The target is a MerR family transcriptional regulator from Flavobacteriaceae, or possibly one domain of it. The site is largely helical, with a short strand and loop near the amino terminus, and it mixes nonpolar side chains with charged ones. The binder is a nanobody, examined here as a ranked series of variants. All structures and binding outcomes are computed predictions, not measurements.

Target sequence: MDTQLIHLNDFCTSYEIEITFITELYNYDIIELKRVDDHQFIPLEELPKVEKMVRLHQDLNINIEGLEAVHQLLERNSAMQEELRLLKQKLNRLDAI

Starting nanobody: EVQLLESGGGEVQPGGSLRLSCAASGFTFSDYNMSWYRQAPGKQREWVSVITSPGFAFYAESVKGRFTISRDNAKNTLYLQMSSLRAEDTAVYYCAKLNTDLYGRGPDYWGQGTLVTVKP

Structure prediction before any mutation:
Amino acid sequence: MDTQLIHLNDFCTSYEIEITFITELYNYDIIELKRVDDHQFIPLEELPKVEKMVRLHQDLNINIEGLEAVHQLLERNSAMQEELRLLKQKLNRLDAI
Amino acid sequence: EVQLLESGGGEVQPGGSLRLSCAASGFTFSDYNMSWYRQAPGKQREWVSVITSPGFAFYAESVKGRFTISRDNAKNTLYLQMSSLRAEDTAVYYCAKLNTDLYGRGPDYWGQGTLVTVKP
């Protein structure tokens, strides 16, 4: 778990994004960050979400409040997709179509 | 039908170099983040490096500065250039396709692995 950490400075340099933007994502509960000693890290499992939020901000000029709304909608969409997958499995087991 | 086939492993002296390759098929390679993991005898599999879809690379601290991950999207191939190899790098190295799900489940597909042995 802790060995799967990406140094925040490395991420920000690569994506040309200010560290303060990433910490705002954390402060709005959009992403998780880990602090080890005096350094901050992005958990590997968070990488797809952080990348998406950065792209939305940089490419579409969506501000932090808009990103919070996007985050909430994506979470609901993911939950709906999982519910749909489970219902399809139940339907296939019943052999009803 | 996702297939990942690692190659390039072998025996090397400390301080030596090896280049690992992973041939990928059965998915749109350029859409996915790809990763290398390794497993030493008697230990849990550990993350080594990731390269994102746009091509940005990140590394575990234990390999930073010594290993370089890269990808060739035209050839559907992932690479790991290893240099300054040490005895503790001895492990089976696995290519992994990462899930794009925002709720992260880690790798969803693995290769069979390629053995790297660094002789003391």
């Amino acid at each position: 778990m802790d060995t799967q950490l990406i140094h925040l400075n490395d991420f920000c340099t690569s994506y040309e994004i200010e560290i303060t933007f990433i910490t705002e994502l954390y402060n709005y509960d959009i992403i998780e960050l880990k602090r080890v000693d005096d350094h901050q890290f992005i958990p590997l499992e968070e990488l797809p979400k952080v990348e998406k939020m950065v792209r939305l901000h940089q490419d579409l000029n969506i501000n932090i409040e808009g990103l919070e709304a996007v985050h909430q909608l994506l979470e609901r969409n993911s939950a709906m997709q999982e519910e749909l997958r489970l219902l399809k499995q139940k339907l296939n087991r019943l052999d009803a179509i | 039908e996702v297939q990942l086939l690692e190659s390039g492993g072998g025996e090397v002296q400390p301080g030596g170099s090896l280049r690992l390759s992973c041939a990928a098929s059965g998915f749109t390679f350029s859409d996915y983040n790809m990763s290398w993991y390794r497993q030493a005898p008697g230990k849990q599999r550990e993350w080594v490096s990731v390269i994102t879809s746009p091509g940005f690379a990140f590394y575990a601290e234990s390999v930073k500065g010594r290993f370089t991950i890269s990808r060739d999207n035209a050839k559907n191939t992932l690479y790991l250039q290893m240099s300054s190899l040490r005895a503790e790098d001895t492990a089976v190295y696995y290519c992994a396709k990462l899930n794009t799900d925002l709720y992260g489940r880690g790798p969803d597909y693995w290769g069979q692995g390629t053995l790297v042995t660094v002789k003391p």

Numbering is sequential along each chain and follows no antibody scheme. In the starting model, the binder's CDR2 lies against the target around Tyr15 and Leu47, while CDR3 reaches the helices bearing Pro48 and Leu74. Binder residues Asn33 and Tyr37 form hydrogen bonds with target Glu51 and Gln4, respectively, and binder Lys64 pairs with target Asp10.

## Step 1: Phe56Tyr and Phe58Val

If Phe56Tyr and Phe58Val are engineered into CDR2, the target is predicted to find the binder a far looser partner. Both original rings rest against target Ser14 and Tyr15, and Phe58 also reaches Ile6, Asp10 and Phe11. The variant cannot be placed reliably, so its contacts are unknown. Valine probably covers too little of this surface, but the two changes are not separated here. The starting design is kept.

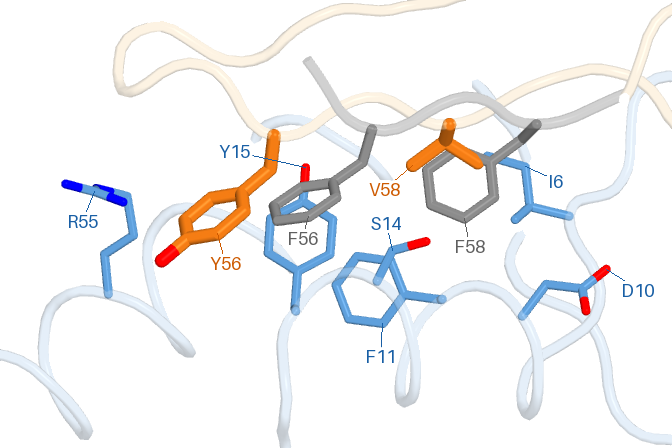
Phe56Tyr and Phe58Val near target Phe11, Ser14 and Tyr15, with old side chains in gray, new ones in orange and target residues in blue. Only one of the repeated predictions is pictured each time, with dashes for its possible hydrogen bonds; the text goes by what most predictions agree on, which may be fewer bonds.

## Step 2: Thr52Val

With Thr52Val introduced into the starting design, predicted affinity falls steeply. This CDR2 threonine forms a hydrogen bond with target Tyr15 and lies against Glu51. Valine has nearly the same shape but a methyl in place of the hydroxyl, which may suit these polar neighbors less well. No dependable model of the complex confirms this, and the change is dropped.

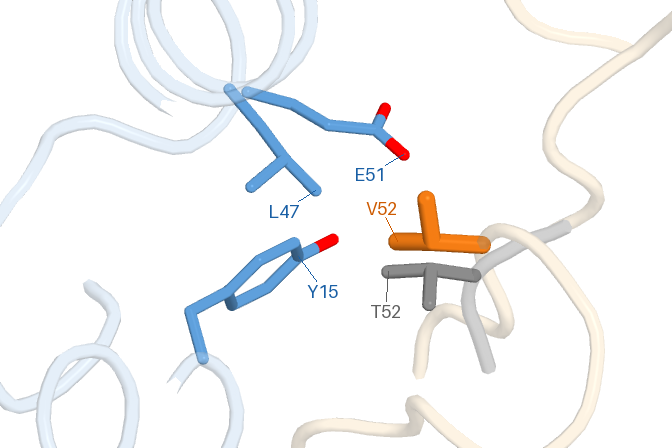
Thr52Val beside target Tyr15, Leu47 and Glu51.

## Step 3: Phe56Asn

The computed outcome for Phe56Asn, compared with the starting design, is a loss. Where the ring lay against target Ser14 and Tyr15, asparagine forms hydrogen bonds with both and still leans on Tyr15. Elsewhere, binder Asn33 loses its bond to target Glu51. New hydrogen bonds must repay the cost of displacing water, and these apparently do not make up for what is lost. Phe56 stays.

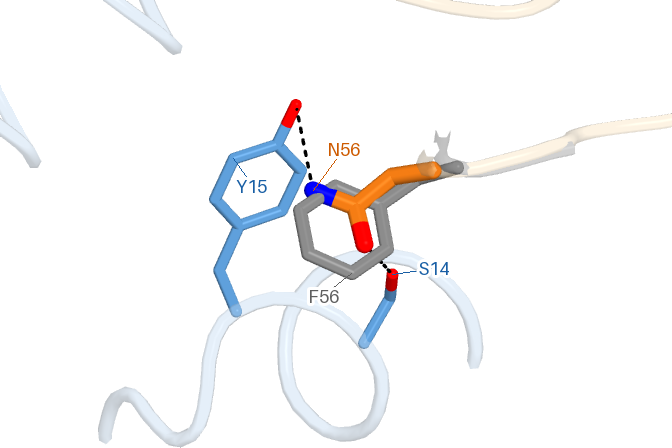
Phe56Asn beside target Ser14 and Tyr15.

## Step 4: Phe56Val

If Phe56Val is made instead, the target is expected to find a looser partner than the starting design. Valine retains target Tyr15 but no longer reaches Ser14. Binder Phe58 picks up target Leu47, yet binder Asn33 and Thr52 lose their hydrogen bonds and Leu102 leaves target Lys49. Nonpolar character alone seems insufficient at position 56, and the change is set aside.

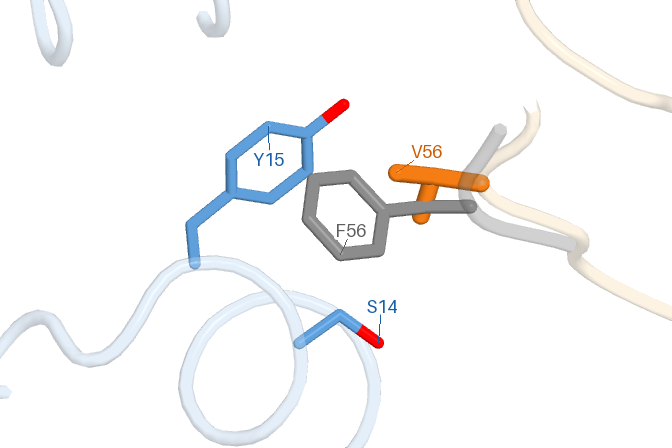
Phe56Val beside target Ser14 and Tyr15.

## Step 5: Tyr103Phe

With Tyr103Phe introduced into CDR3, predicted affinity rises above that of the starting design. Tyrosine lies along target Glu75 and Ser78; phenylalanine keeps both and adds Leu74. In the binder's framework, Trp47 also gains contact with target Leu5. Removing the hydroxyl plausibly lets the ring settle against the nonpolar part of the helix. This variant becomes the best design so far.

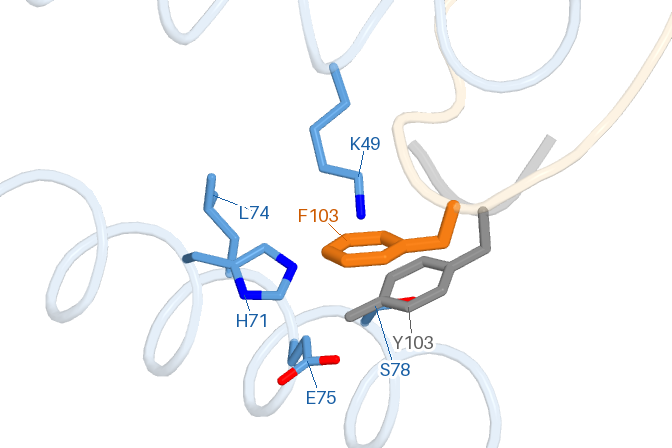
Tyr103Phe among target His71, Leu74, Glu75 and Ser78.

## Step 6: Thr52Val in the Phe103 background

The modelled outcome for Thr52Val, set against the new best design, is a loss. This time the complex can be inspected: valine touches target Leu47 and gives up threonine's hydrogen bond to Tyr15 and its contact with Glu51. Binder Phe103 gains target His71. The exchange suggests that a small polar group fits position 52 better than a purely nonpolar one, and threonine is retained.

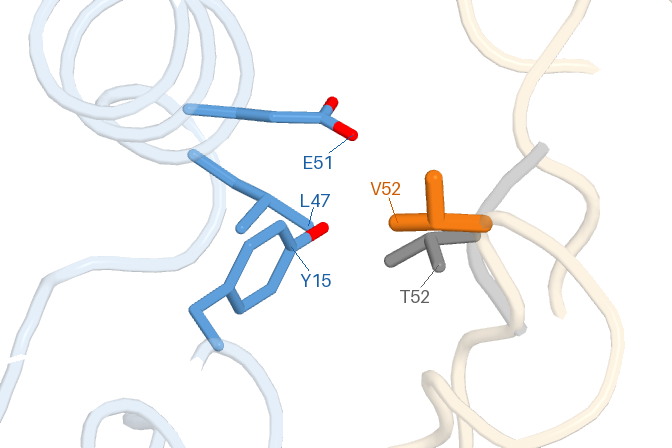
Thr52Val with target Tyr15, Leu47 and Glu51.

## Step 7: Thr52Tyr

If Thr52Tyr is built into the best design so far, a much looser partner is predicted. Tyrosine still offers a hydroxyl, but carries it on a large ring, far beyond where threonine meets target Tyr15 and Glu51. Crowding is a reasonable explanation, although the variant yields no trustworthy binding geometry. The change is not kept.

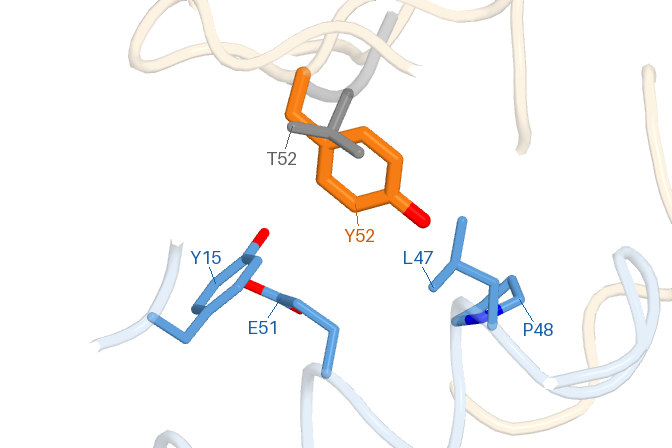
Thr52Tyr near target Tyr15, Leu47, Pro48 and Glu51.

## Step 8: Phe58Ile

With Phe58Ile introduced, computed affinity drops far below that of the best design so far. The binder's phenylalanine spans target Ile6 on the strand and Asp10, Phe11, Ser14 and Tyr15 on the adjoining helix. The isoleucine variant has no reliable placement. Although hydrophobic, a branched side chain probably cannot reproduce the broad, flat face of the ring, so Phe58 remains.

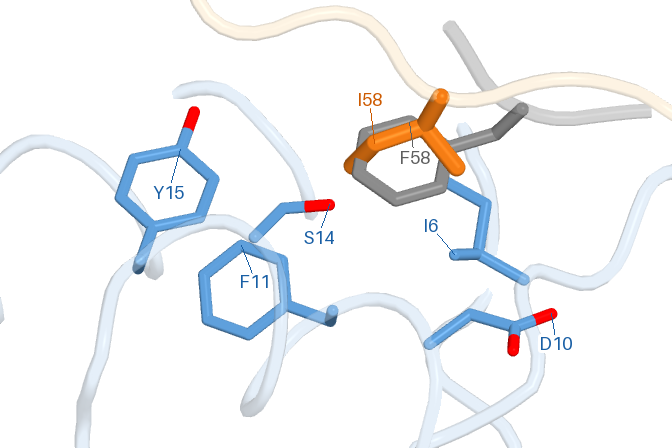
Phe58Ile among target Ile6, Asp10, Phe11, Ser14 and Tyr15.

## Step 9: Pro54Glu and Asn99Ser

The predicted outcome for Pro54Glu with Asn99Ser, relative to the best design so far, is a gain. In CDR2, proline only grazes target Tyr15, whereas glutamate forms a salt bridge with target Arg55. In CDR3, serine remains as marginal to target Pro48 as asparagine was. Binder Phe103 gains target His71, while binder Thr52 loses its hydrogen bond to Tyr15, which therefore appears dispensable. The new charge pair is an appealing explanation, but neither change is tested alone. Both are carried forward.

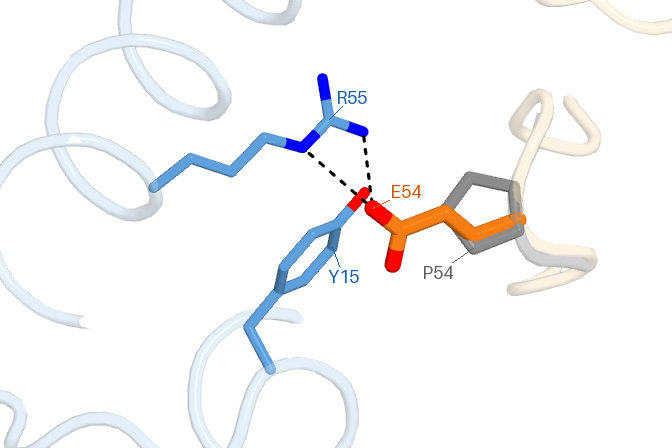
Pro54Glu near target Tyr15 and Arg55.

## Step 10: Leu102Val

If Leu102Val is engineered into this updated design, the target is expected to find it an essentially unchanged partner. The CDR3 leucine touches target Pro48, Lys52 and Leu74. The shorter valine keeps Pro48 and Lys52 and trades Leu74 for Lys49. Proline and the hydrocarbon stems of the lysines seem able to accommodate either aliphatic residue. With no advantage from the change, leucine stays.

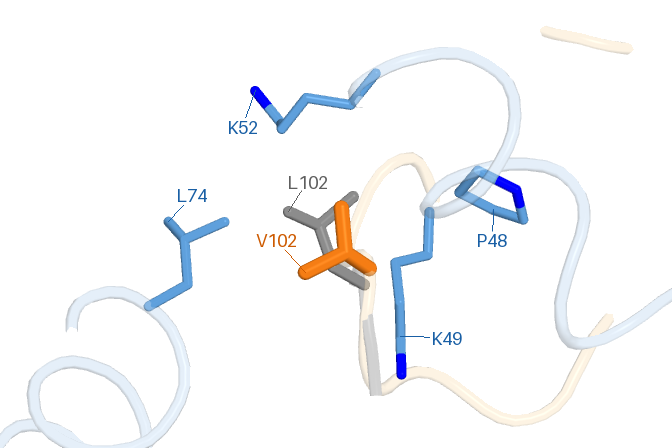
Leu102Val among target Pro48, Lys49, Lys52 and Leu74.

## Step 11: Phe58Ile in the Glu54 and Ser99 background

With Phe58Ile introduced into the best design so far, predicted affinity again falls sharply. The ring that covered the target from Ile6 to Tyr15 is gone, and no credible arrangement of the complex emerges. The improvement carried over from step 9 evidently does not compensate, and the change is discarded.

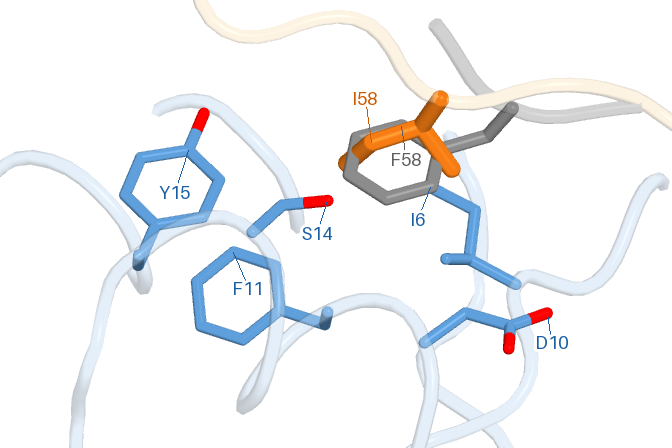
Phe58Ile with target Ile6, Asp10, Phe11, Ser14 and Tyr15.

## Step 12: Thr52Arg and Arg105His

The computed outcome for Thr52Arg with Arg105His, against the best design so far, is a large loss. Threonine now only skims target Tyr15, Leu47 and Glu51; arginine presses against Leu47 and forms a salt bridge with Glu51. In CDR3, Arg105 brushes target Glu45, while histidine makes no lasting contact.

Binder Glu54 gains a hydrogen bond to target Tyr15 but comes close to the like charge of target Glu51. Binder Asn33 loses its bond to Glu51, and binder Tyr37 parts from target Gln4. A bulky arginine may disturb more than its salt bridge repays, though His105 could share responsibility. Neither change is kept.

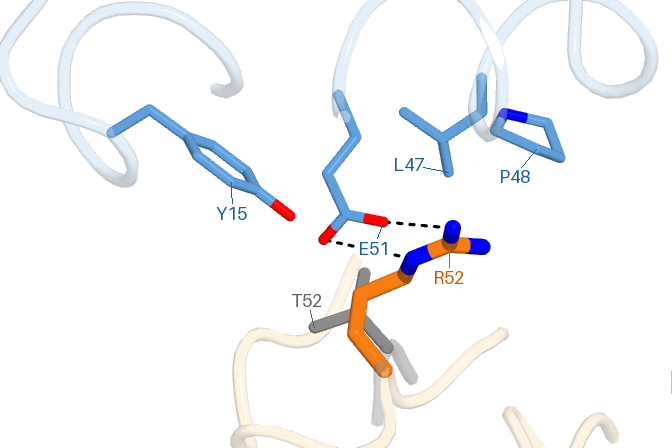
Thr52Arg near target Tyr15, Leu47, Pro48 and Glu51.

## Step 13: Phe56Glu

If Phe56Glu is placed in the best design so far, the target is predicted to find it a far looser partner. Glutamate touches target Ser14 and Tyr15, as the ring did. Binder Thr52 regains contact with target Glu51, and binder Tyr37 loses its hydrogen bond to target Gln4. These shifts hardly explain so large an effect; the likely cost is an unpaired charge where a nonpolar ring lay. Phenylalanine is retained.

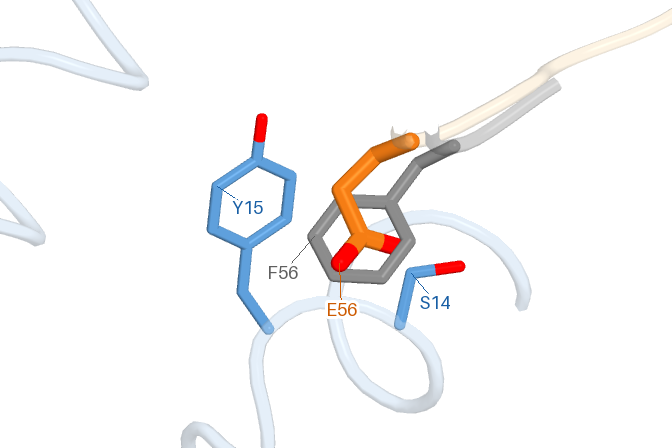
Phe56Glu beside target Ser14 and Tyr15.

## Step 14: Phe58Val and Ser99Glu

With Phe58Val and Ser99Glu introduced together, modelled affinity falls far below that of the best design so far. The changes remove the ring spanning target Ile6 and the Tyr15 helix and put a charge where serine lightly met target Pro48. The new contacts cannot be assigned with confidence. The Phe58Ile results make the missing ring a plausible cause, but Glu99 is not tested separately. Both are dropped.

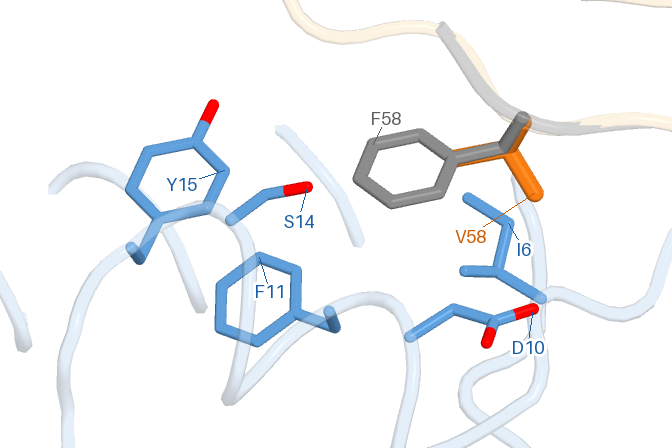
Phe58Val, with the variant laid onto the earlier design's pose, among target Ile6, Asp10, Phe11, Ser14 and Tyr15.

## Step 15: Phe56Ser

The predicted outcome for Phe56Ser, compared with the best design so far, is a loss. Serine turns the ring's contact with target Ser14 into a hydrogen bond and still touches Tyr15. As with asparagine, a small polar side chain seems a poor substitute for an aromatic surface against the target's tyrosine. Phe56 stays.

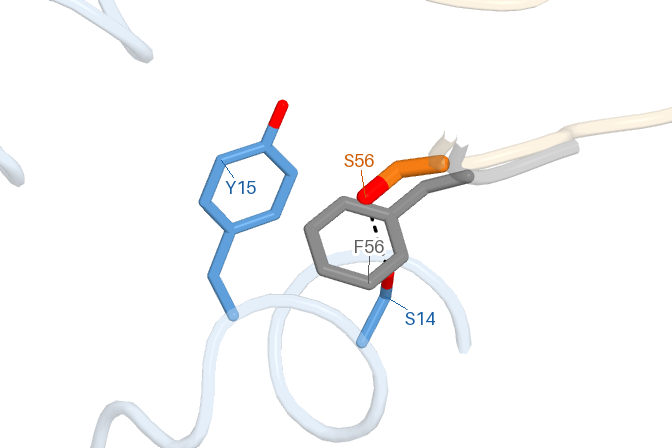
Phe56Ser beside target Ser14 and Tyr15.

## Step 16: Arg105Gly

If Arg105Gly is engineered into the best design so far, the target is expected to find it a tighter partner. Despite their opposite charges, the arginine has only a glancing contact with target Glu45, and glycine is similarly peripheral. The visible gain lies elsewhere in CDR3, where binder Leu98 now meets target Leu44. Losing a long side chain, or gaining backbone freedom, may let the loop seat more closely. The change is carried forward.

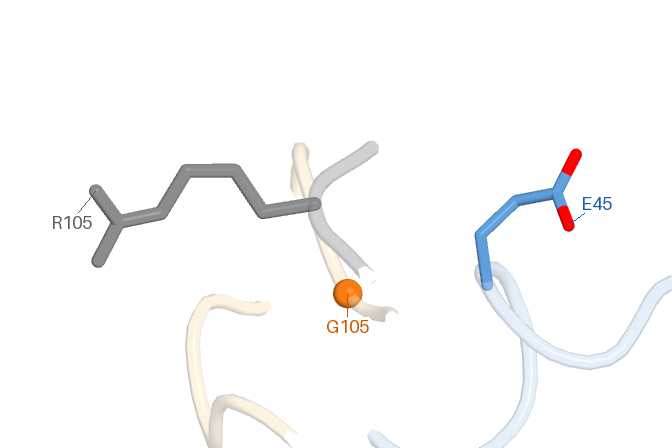
Arg105Gly near target Glu45.

## Step 17: Ser99Gly and Gly106Lys

With Ser99Gly and Gly106Lys introduced into the Gly105 design, predicted affinity falls steeply. Position 99 stays at the fringe of target Pro48, while lysine loses the faint contact that Gly106 had with target Glu45. Binder Gly105 even gains a backbone-to-backbone hydrogen bond with Glu45, so the contacts do not account for the result. Moving glycines may alter the preferred shape of CDR3. Neither change is adopted.

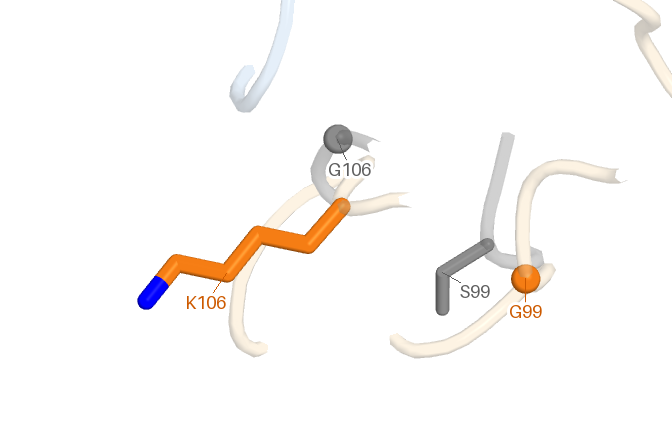
Ser99Gly and Gly106Lys, with no target residue close enough to be drawn.

## The resulting design

The best design overall comes from step 16. It carries Pro54Glu, Asn99Ser, Tyr103Phe and Arg105Gly, and its predicted binding is far better than that of the start.

Final nanobody: EVQLLESGGGEVQPGGSLRLSCAASGFTFSDYNMSWYRQAPGKQREWVSVITSEGFAFYAESVKGRFTISRDNAKNTLYLQMSSLRAEDTAVYYCAKLSTDLFGGGPDYWGQGTLVTVKP

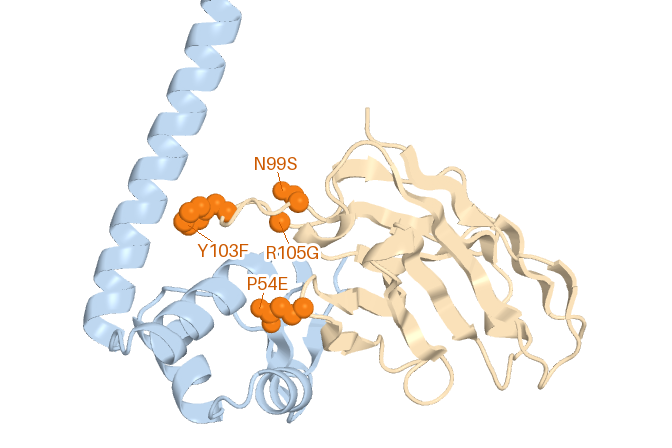
The whole final complex, with the target in pale blue, the binder in pale orange and side chains that differ from the start as orange spheres.

The predictions favor a binder that lays phenylalanine rings on the target's helices: Phe58 across target Ile6 and the Asp10 to Tyr15 surface, Phe56 against Ser14 and Tyr15, and Phe103 along His71 to Ser78. Binder position 102 accepts leucine or valine, and binder Trp47, Val50 and Leu98 add nonpolar contact. Around these, binder Asn33 and Tyr37 form hydrogen bonds with target Glu51 and Gln4, while binder Lys64 and Glu54 pair with target Asp10 and Arg55. Glu54 is favored in combination with Ser99.

The predictions also favor small, polar threonine at binder position 52 and glycine at 105, with Ser99 and Gly106 left in place. They disfavor branched aliphatic residues at 58, small or acidic residues at 56, and valine or bulky side chains at 52. On this surface, an added hydrogen bond or salt bridge is not expected to help when it costs an aromatic contact or unsettles the neighboring pairs.